# Reading a minibinder's interface with a bacterial N-acetyltransferase domain

The starting design is a 66-residue minibinder with three helices, set against a bacterial N-acetyltransferase domain-containing protein.

Target: MQVITLKEHPDYLAEAIRYFQKQWAGPDSLMVYEDSLTHSFSANPLPQWLLLVNEEIAADGRYQIIGCGGLIPNDFISRMDLTPWLCALYVDPLWRGQGGARLLIETAKQRAAGAGFDSLYLCTDLSTFYEKFAFEPIGTGYHPWGESSIIYRCSLT

Starting design: NEEDRRIVREAIERVKEFLEELGDPFGDPLVAQVREMVRHLLRKGATREEVEEYVDEALRKYRAEN

Here is the predicted structure of the unmutated complex.
């Protein structure tokens, strides 16, 4: 398995939109993913969309998408002074435990560092999972829907 | 309204407790999708019972797939 970027593989656009929508979207957010992925090919360093693919499974000349992640300016959280953010991390259940999440996280770090950023952030309510990837909690942030999350930071220098 | 906000909060708490029991670090999509669907259902006039039925089914499907 490997990680590719949508920006370097634009022929994955349609399948990537379907994958993000399947895993993340609800009835009112389908266009958020379609529009965000469609408008990710500019010269701006962000956003970047990451696809975990399985080279052993190919269809229509492309590998199967089995996981995802995003590198974005802000993950809908009150700390607008922090950038960039790792968002939308997911690995299909059948492909877990094979280092896919590590590949996605390490690629996100490499892409953020390559774009000139000194830190990478994320927020989650669920667990300390990311601490084994050198993320440390730095405080609480607040979402526009009234919930809060713990913010994690990883140094890229 | 206040009752709708309470129903949303309770639904999300159920999902987070469920994910904690599973020890699943990939559960953020389920939380996001349940939040959005519950808010959608309430906007369409769903009762608390109908929301709870949706959440029950969402958790059953998740357990079966994960």
């Amino acid at each position: 398995m490997q990680v590719i970027t949508l920006k370097e593989h634009p022929d994955y656009l349609a399948e990537a939109i379907r994958y993000f929508q399947k895993q993340w979207a609800g009835p009112d957010s389908l266009m958020v993913y379609e529009d965000s992925l469609t408008h990710s090919f500019s010269a701006n360093p962000l956003p970047q969309w990451l696809l975990l693919v399985n080279e052993e499974i190919a269809a229509d000349g492309r590998y199967q998408i089995i996981g995802c992640g995003g590198l974005i300016p802000n993950d809908f959280i009150s700390r607008m002074d922090l950038t960039p953010w790792l968002c939308a991390l997911y690995v299909d259940p059948l492909w877990r435990g094979q280092g896919g999440a590590r590949l996605l996280i390490e690629t996100a770090k490499q892409r953020a560092a390559g774009a000139g950023f000194d830190s990478l952030y994320l927020c989650t309510d669920l667990s300390t999972f990311y601490e084994k990837f050198a993320f440390e909690p730095i405080g609480t942030g607040y979402h526009p829907w009234g919930e809060s999350s713990i913010i994690y930071r990883c140094s890229l220098t | 309204n206040e009752e709708d906000r309470r129903i949303v909060r309770e639904a999300i708490e159920r999902v987070k407790e469920f994910l904690e029991e599973l020890g699943d670090p990939f559960g953020d999509p389920l939380v996001a999708q349940v939040r959005e669907m519950v808010r959608h259902l309430l906007r369409k006039g769903a009762t608390r019972e109908e929301v709870e039925e949706y959440v029950d089914e969402a958790l059953r499907k998740y357990r079966a797939e994960n």

The binder's second helix lies along the target stretch from K22 to S29. Its first helix meets the target's D125, L126 and E147, and the loop between those helices reaches Y90, R96 and F129. The binder's tail also touches target R96.

Nothing here has been assayed: all structures and effects on binding are a model's predictions. Each mutant carries one binder substitution and is compared with the reference, the best design so far. The starting design is the first reference, and a substitution is kept only if its mutant ranks better.

## 1. G27A

Q: G27, in the binder's second helix, only grazes target L126. What does G27A do?

A: The mutant ranks worse. Alanine grazes L126 just as glycine does, and binder V31 now packs there too. These contacts do not explain the loss; glycine's backbone freedom may matter so near the loop.

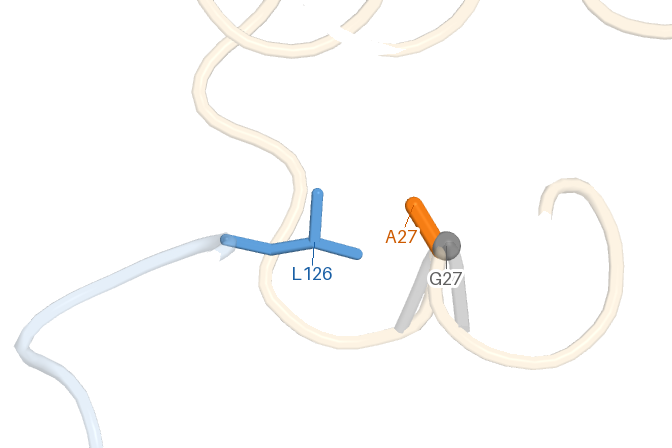
G27A beside target L126, with the old side chain gray, the new one orange and target residues blue. These views use one predicted model apiece and draw its polar contacts as dashes; a bond that most other predictions lack is treated as absent in the text.

## 2. E65S

Q: E65, at the end of the third helix, brushes target P93. How does E65S fare?

A: Predicted binding is essentially unchanged. Serine makes the same faint contact, suggesting that the glutamate's charge contributes little.

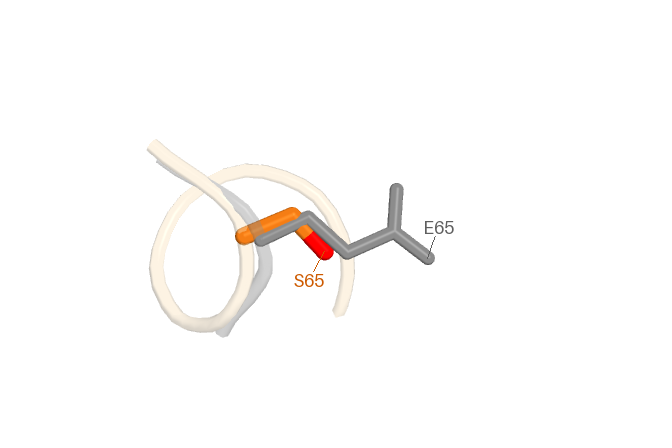
E65S, with no target residue near enough to draw.

## 3. Q33Y

Q: Q33, in the second helix, hydrogen-bonds to the backbone of target K22, Q23 and A25 and packs against W24. What follows from Q33Y?

A: It is predicted to bind more weakly. Tyrosine rests on target G26 and loses the hydrogen bonds, while binder I12 picks up target E147. An amide can both donate and accept bonds at an exposed backbone, an arrangement the rigid ring probably cannot copy.

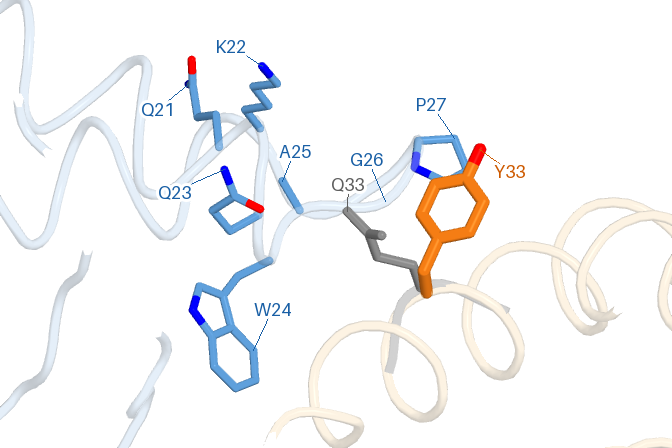
Q33Y with target residues Q21 through P27.

## 4. D28W

Q: Binder D28, in the second helix, sits against target W24 and L126 and hydrogen-bonds to T124. What is the effect of D28W?

A: The substitution is expected to reduce affinity. Tryptophan still touches W24 and L126, and binder K16 gains contact with L126, but the T124 bond is gone. The site seems to prefer a small polar group to hydrophobic bulk.

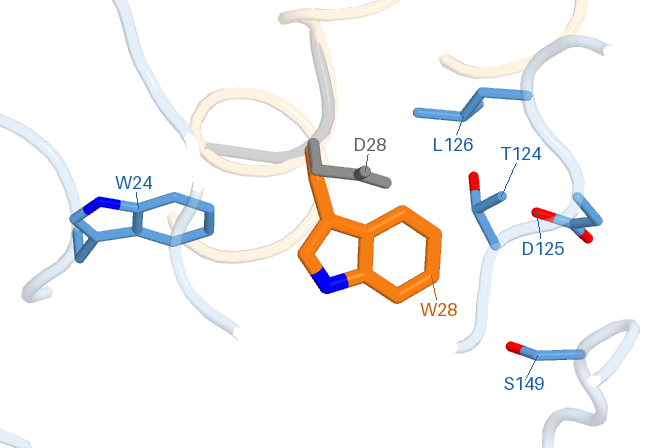
D28W among target W24, T124, D125, L126 and S149.

## 5. E65Q

Q: E65Q swaps acid for amide at the third-helix position that skims target P93. Does it matter?

A: The mutant ranks level with the reference. Glutamine also skims P93, so removing the charge again appears neutral.

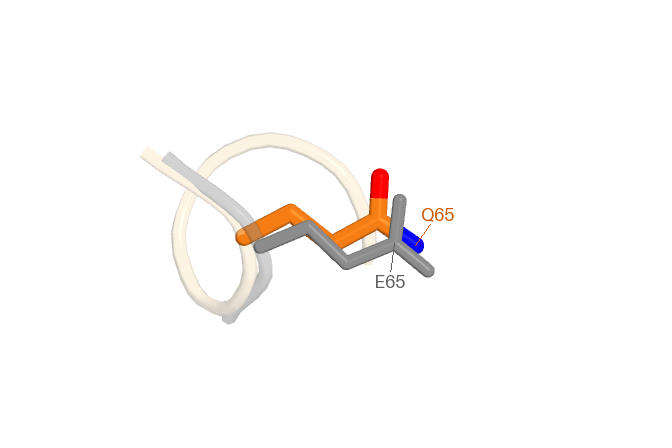
E65Q, shown without target residues because none is close enough.

## 6. E36R

Q: E36, in the second helix, hydrogen-bonds to the backbone of target G26, D28 and S29 and to the S29 side chain. It also packs on G26 and lies near the like charge of target D28. What happens with E36R?

A: Predicted binding is far weaker. Arginine bonds instead to the target's W24 backbone and Y33, and lies against G26 and S29; binder K16 touches target L126. The likely cost is the original network: a carboxylate accepts hydrogen bonds from backbone NH groups, whereas arginine's side chain is a donor.

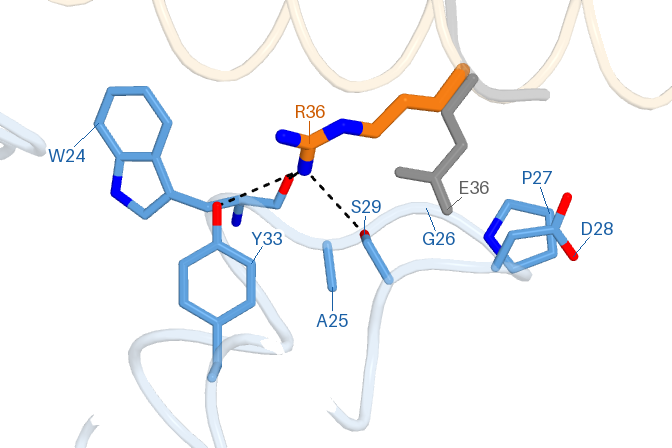
E36R with target W24 through S29 and target Y33.

## 7. M37Y

Q: M37, in the second helix, rests on target P27. How does M37Y compare?

A: It is predicted to be tolerated, without a gain. Tyrosine rests on the same proline, which apparently accepts either a flexible nonpolar chain or a ring.

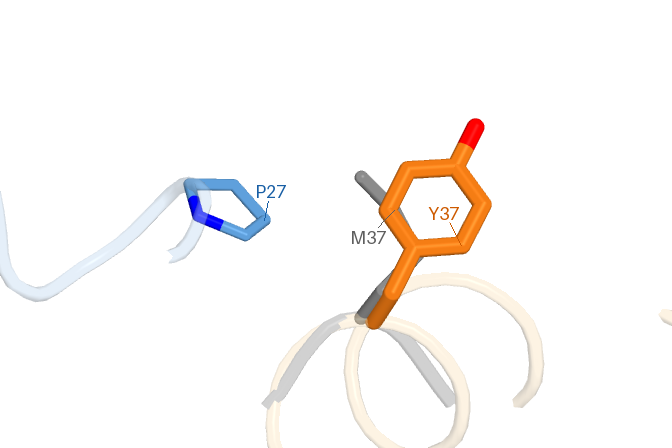
M37Y next to target P27.

## 8. R43Q

Q: R43, late in the second helix, forms a salt bridge with target D28. What comes of R43Q?

A: The ranking hardly moves. Glutamine makes only glancing contact with D28, while binder K16 and V31 settle against target L126. The bridge may be worth little, as is common for ion pairs exposed to water.

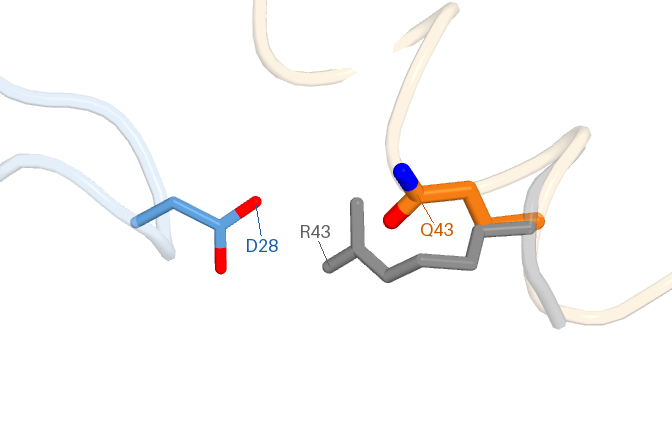
R43Q with target D28.

## 9. L59M

Q: L59, in the third helix, has no lasting contact with the target. What does L59M change?

A: Expected affinity stays about the same. Methionine also stays clear of the target, though binder K16 now meets target L126. A similar hydrophobic residue away from the interface plausibly changes little.

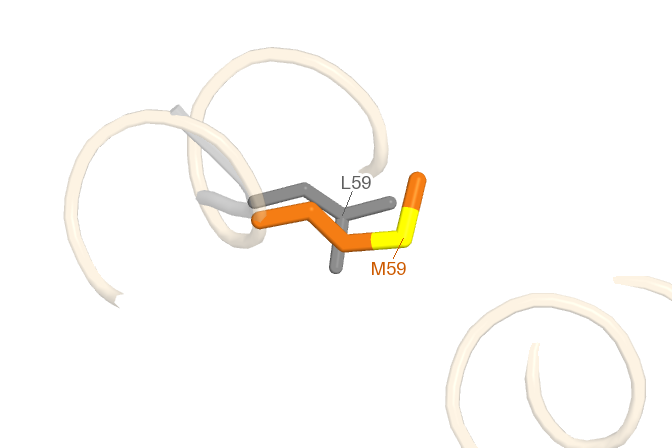
L59M, with no target residue close enough to show.

## 10. E65A

Q: E65A trims the glutamate that brushes target P93 to a methyl group. What is the result?

A: This is predicted to be tolerated, with no advantage. Alanine keeps the light touch on P93. With serine, glutamine and alanine all neutral, this side chain seems to have little role in binding.

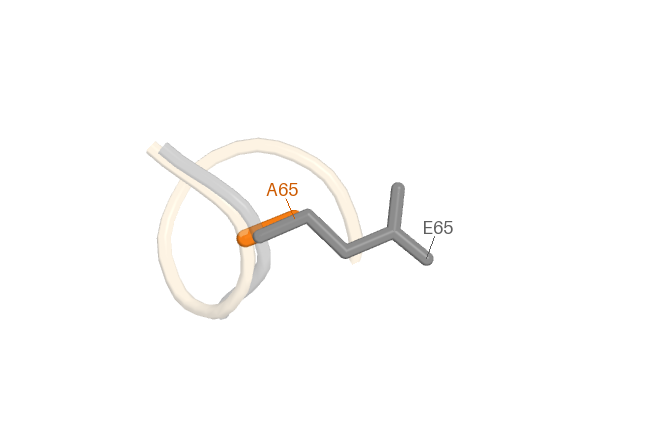
E65A, with no target residue within drawing range.

## 11. A32M

Q: A32, in the second helix, just reaches target W24. How does A32M perform?

A: It ranks about the same, so alanine stays. Methionine packs more fully against W24, but the added contact may only offset the cost of ordering a flexible side chain.

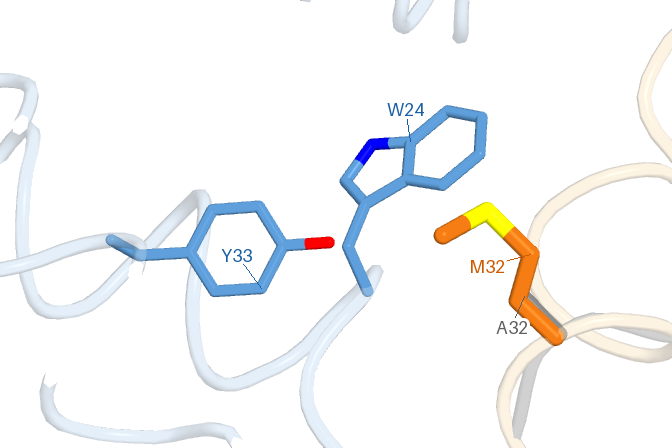
A32M near target W24 and Y33.

## 12. E36L

Q: E36L puts a nonpolar side chain where glutamate bonds to target G26, D28 and S29, close to the negative charge of that D28. How does it fare?

A: The mutant is predicted to bind more weakly. Leucine packs against target A25 and G26 without hydrogen bonds, and binder V31, A32 and Q33 gain packing on target L126, W24 and Q23, respectively. Both leucine and arginine remove the like-charge pairing yet lose ground, so glutamate's bonds probably outweigh any repulsion.

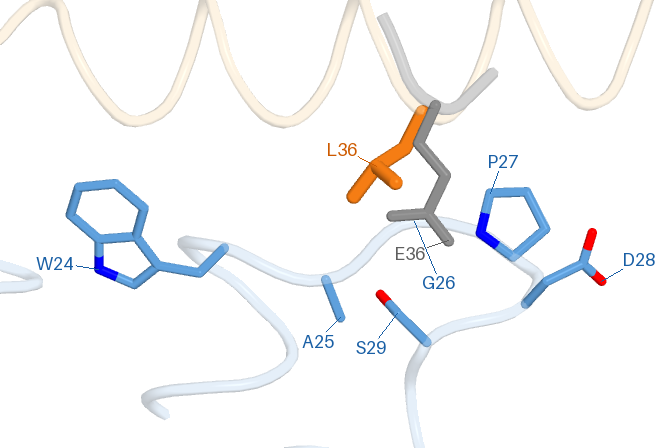
E36L against target W24 through S29.

## 13. R35K

Q: R35, in the second helix, lies against target W145 and forms a salt bridge with E147. What does R35K do?

A: It is predicted to be damaging. Lysine keeps the bridge and packs on E147, but leaves W145. Charge alone seems insufficient: arginine's flat guanidinium group can lie on an aromatic ring while pairing with an acid.

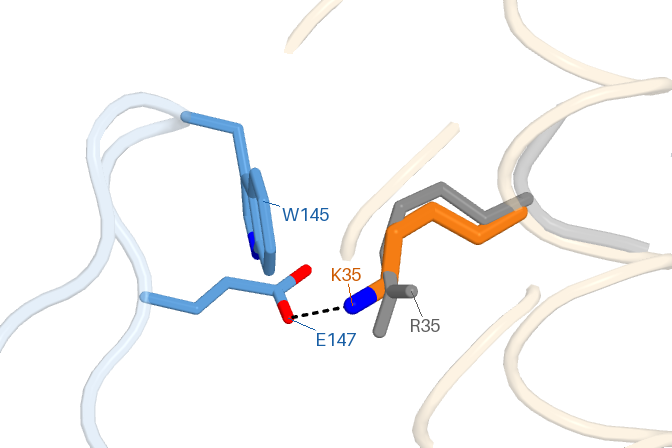
R35K with target W145 and E147.

## 14. Q33N

Q: Q33N shortens the side chain that bonds to the backbone of target K22, Q23 and A25 and touches W24. What is the effect?

A: Predicted binding is weaker. Asparagine retains only the bond to Q23. Taken with the tyrosine result, this suggests that the site needs both the amide and glutamine's reach.

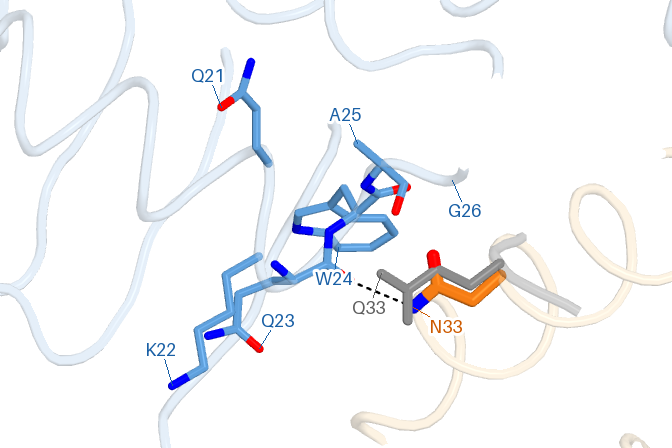
Q33N beside target Q21 through G26.

## 15. F26Q

Q: F26, in the loop between the binder's first two helices, nestles among target Y90, V91, R96 and A101. What follows from F26Q?

A: The mutant ranks worse. Glutamine hydrogen-bonds to the V91 backbone and still touches R96, but loses Y90 and A101. One new polar bond probably cannot repay the loss of a ring filling this largely nonpolar pocket.

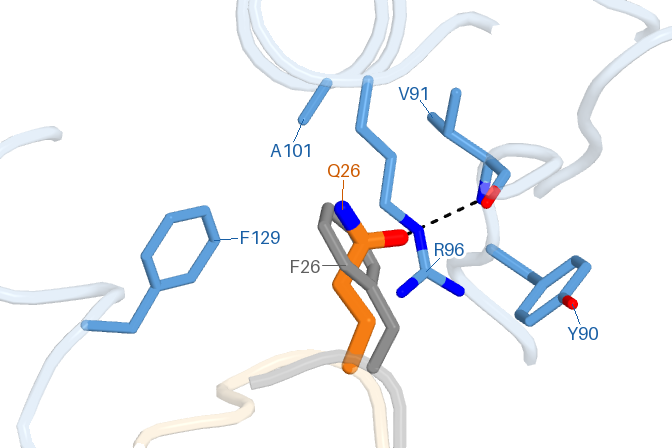
F26Q among target Y90, V91, R96, A101 and F129.

## 16. P25W

Q: P25, in the same binder loop, leans on target F129. How does P25W compare?

A: It is expected to reduce affinity. Tryptophan leans on F129 too, so the contacts offer no clear explanation. Proline's restricted backbone may help hold the loop in shape.

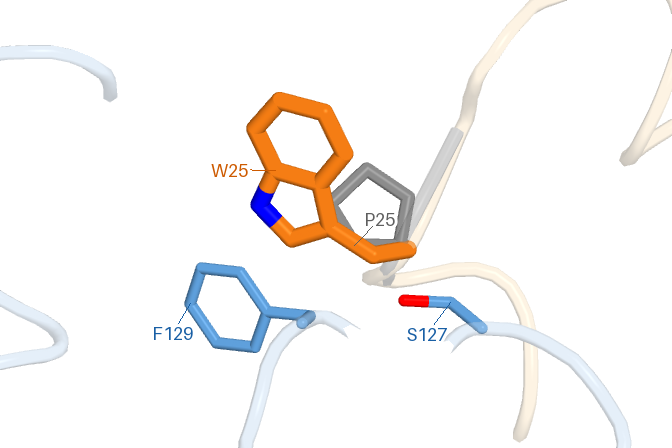
P25W with target S127 and F129.

## 17. R43N

Q: R43N places a short amide where the second helix's arginine pairs with target D28. What happens?

A: Predicted binding is much the same. Asparagine makes no persistent target contact, and binder K16 packs against target L126. As with glutamine, the salt bridge appears dispensable.

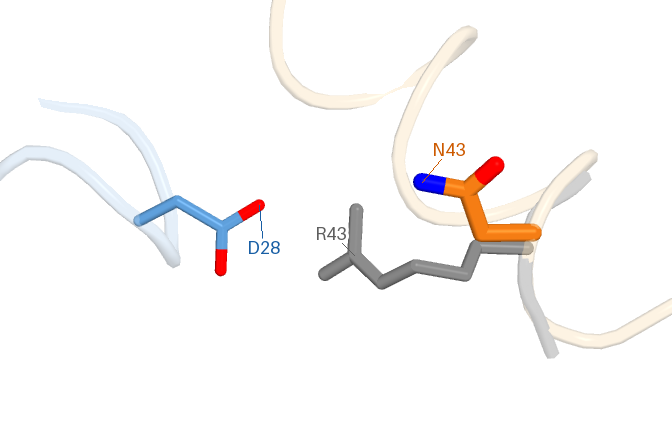
R43N and target D28.

## 18. E20R

Q: E20, in the first helix, has no regular contact with the target. What does E20R do?

A: The mutant is predicted to bind more tightly and becomes the reference. Arginine forms a salt bridge with target D125, hydrogen-bonds to its backbone and packs on L126. A long positive side chain likely suits this acidic patch better than another acid. Binder K16 and V31 also meet L126, but they do so in mutants that bring no gain, making arginine's own contacts the likelier cause.

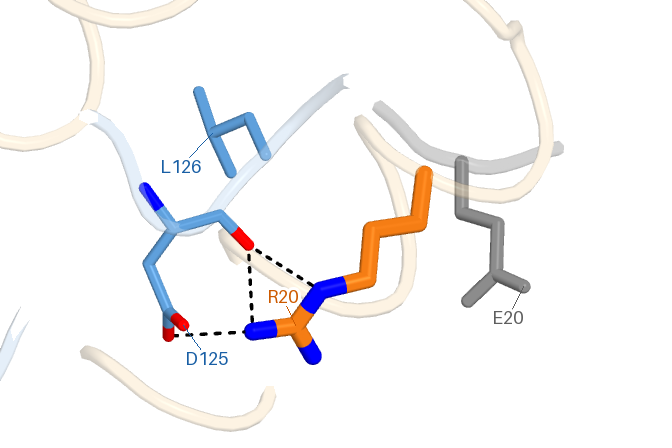
E20R with target D125 and L126.

## 19. P29A

Q: P29, early in the second helix, packs against target W24 and Y90. With R20 in place, what does P29A do?

A: It is expected to enhance affinity and is kept. Alanine touches the same aromatic residues, and binder Q33 adds packing on target Q23. The contacts change too little to give a firm reason; alanine restores a backbone NH and may let the helix settle more comfortably.

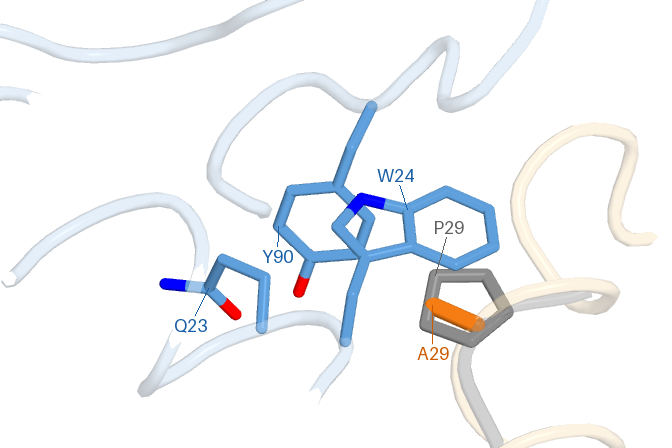
P29A with target Q23, W24 and Y90.

## The final design

The best design is E20R+P29A, which ranks better than the start and has a confidently predicted interface.

Final design: NEEDRRIVREAIERVKEFLRELGDPFGDALVAQVREMVRHLLRKGATREEVEEYVDEALRKYRAEN

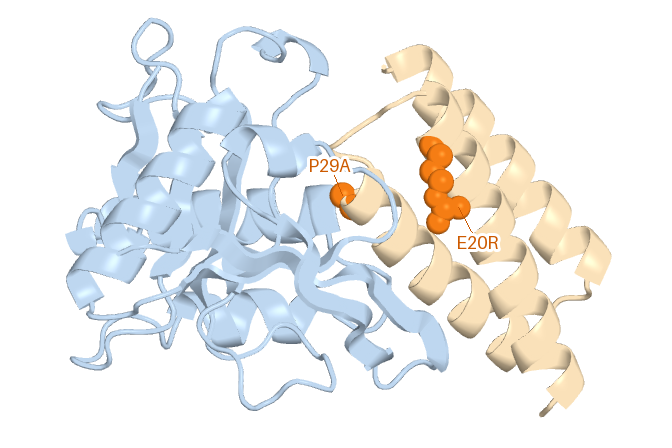
The whole final complex, with the target pale blue, the binder pale orange and the side chains that differ from the start as orange spheres.

## What this target wants from a binder

The predictions favor precise polar contacts along the binder's second helix: glutamine at 33 for the target backbone around Q23, glutamate at 36 for the target's G26 to S29 loop, and aspartate at 28 for target T124. They favor arginine at 35 for target W145 and E147, and at 20 for target D125 and L126.

On the nonpolar side, they favor phenylalanine at binder position 26, in the pocket by target Y90 and V91, with P25 and G27 retained on either side. Alanine is preferred to proline at 29, against target W24 and Y90.

Binder positions 32, 37, 43, 59 and 65 accept the replacements tried, with no predicted gain. The models argue against bulky rings at 25, 28 or 33, shorter side chains at 33 or 35, a polar residue at 26, and above all a positive charge in place of E36.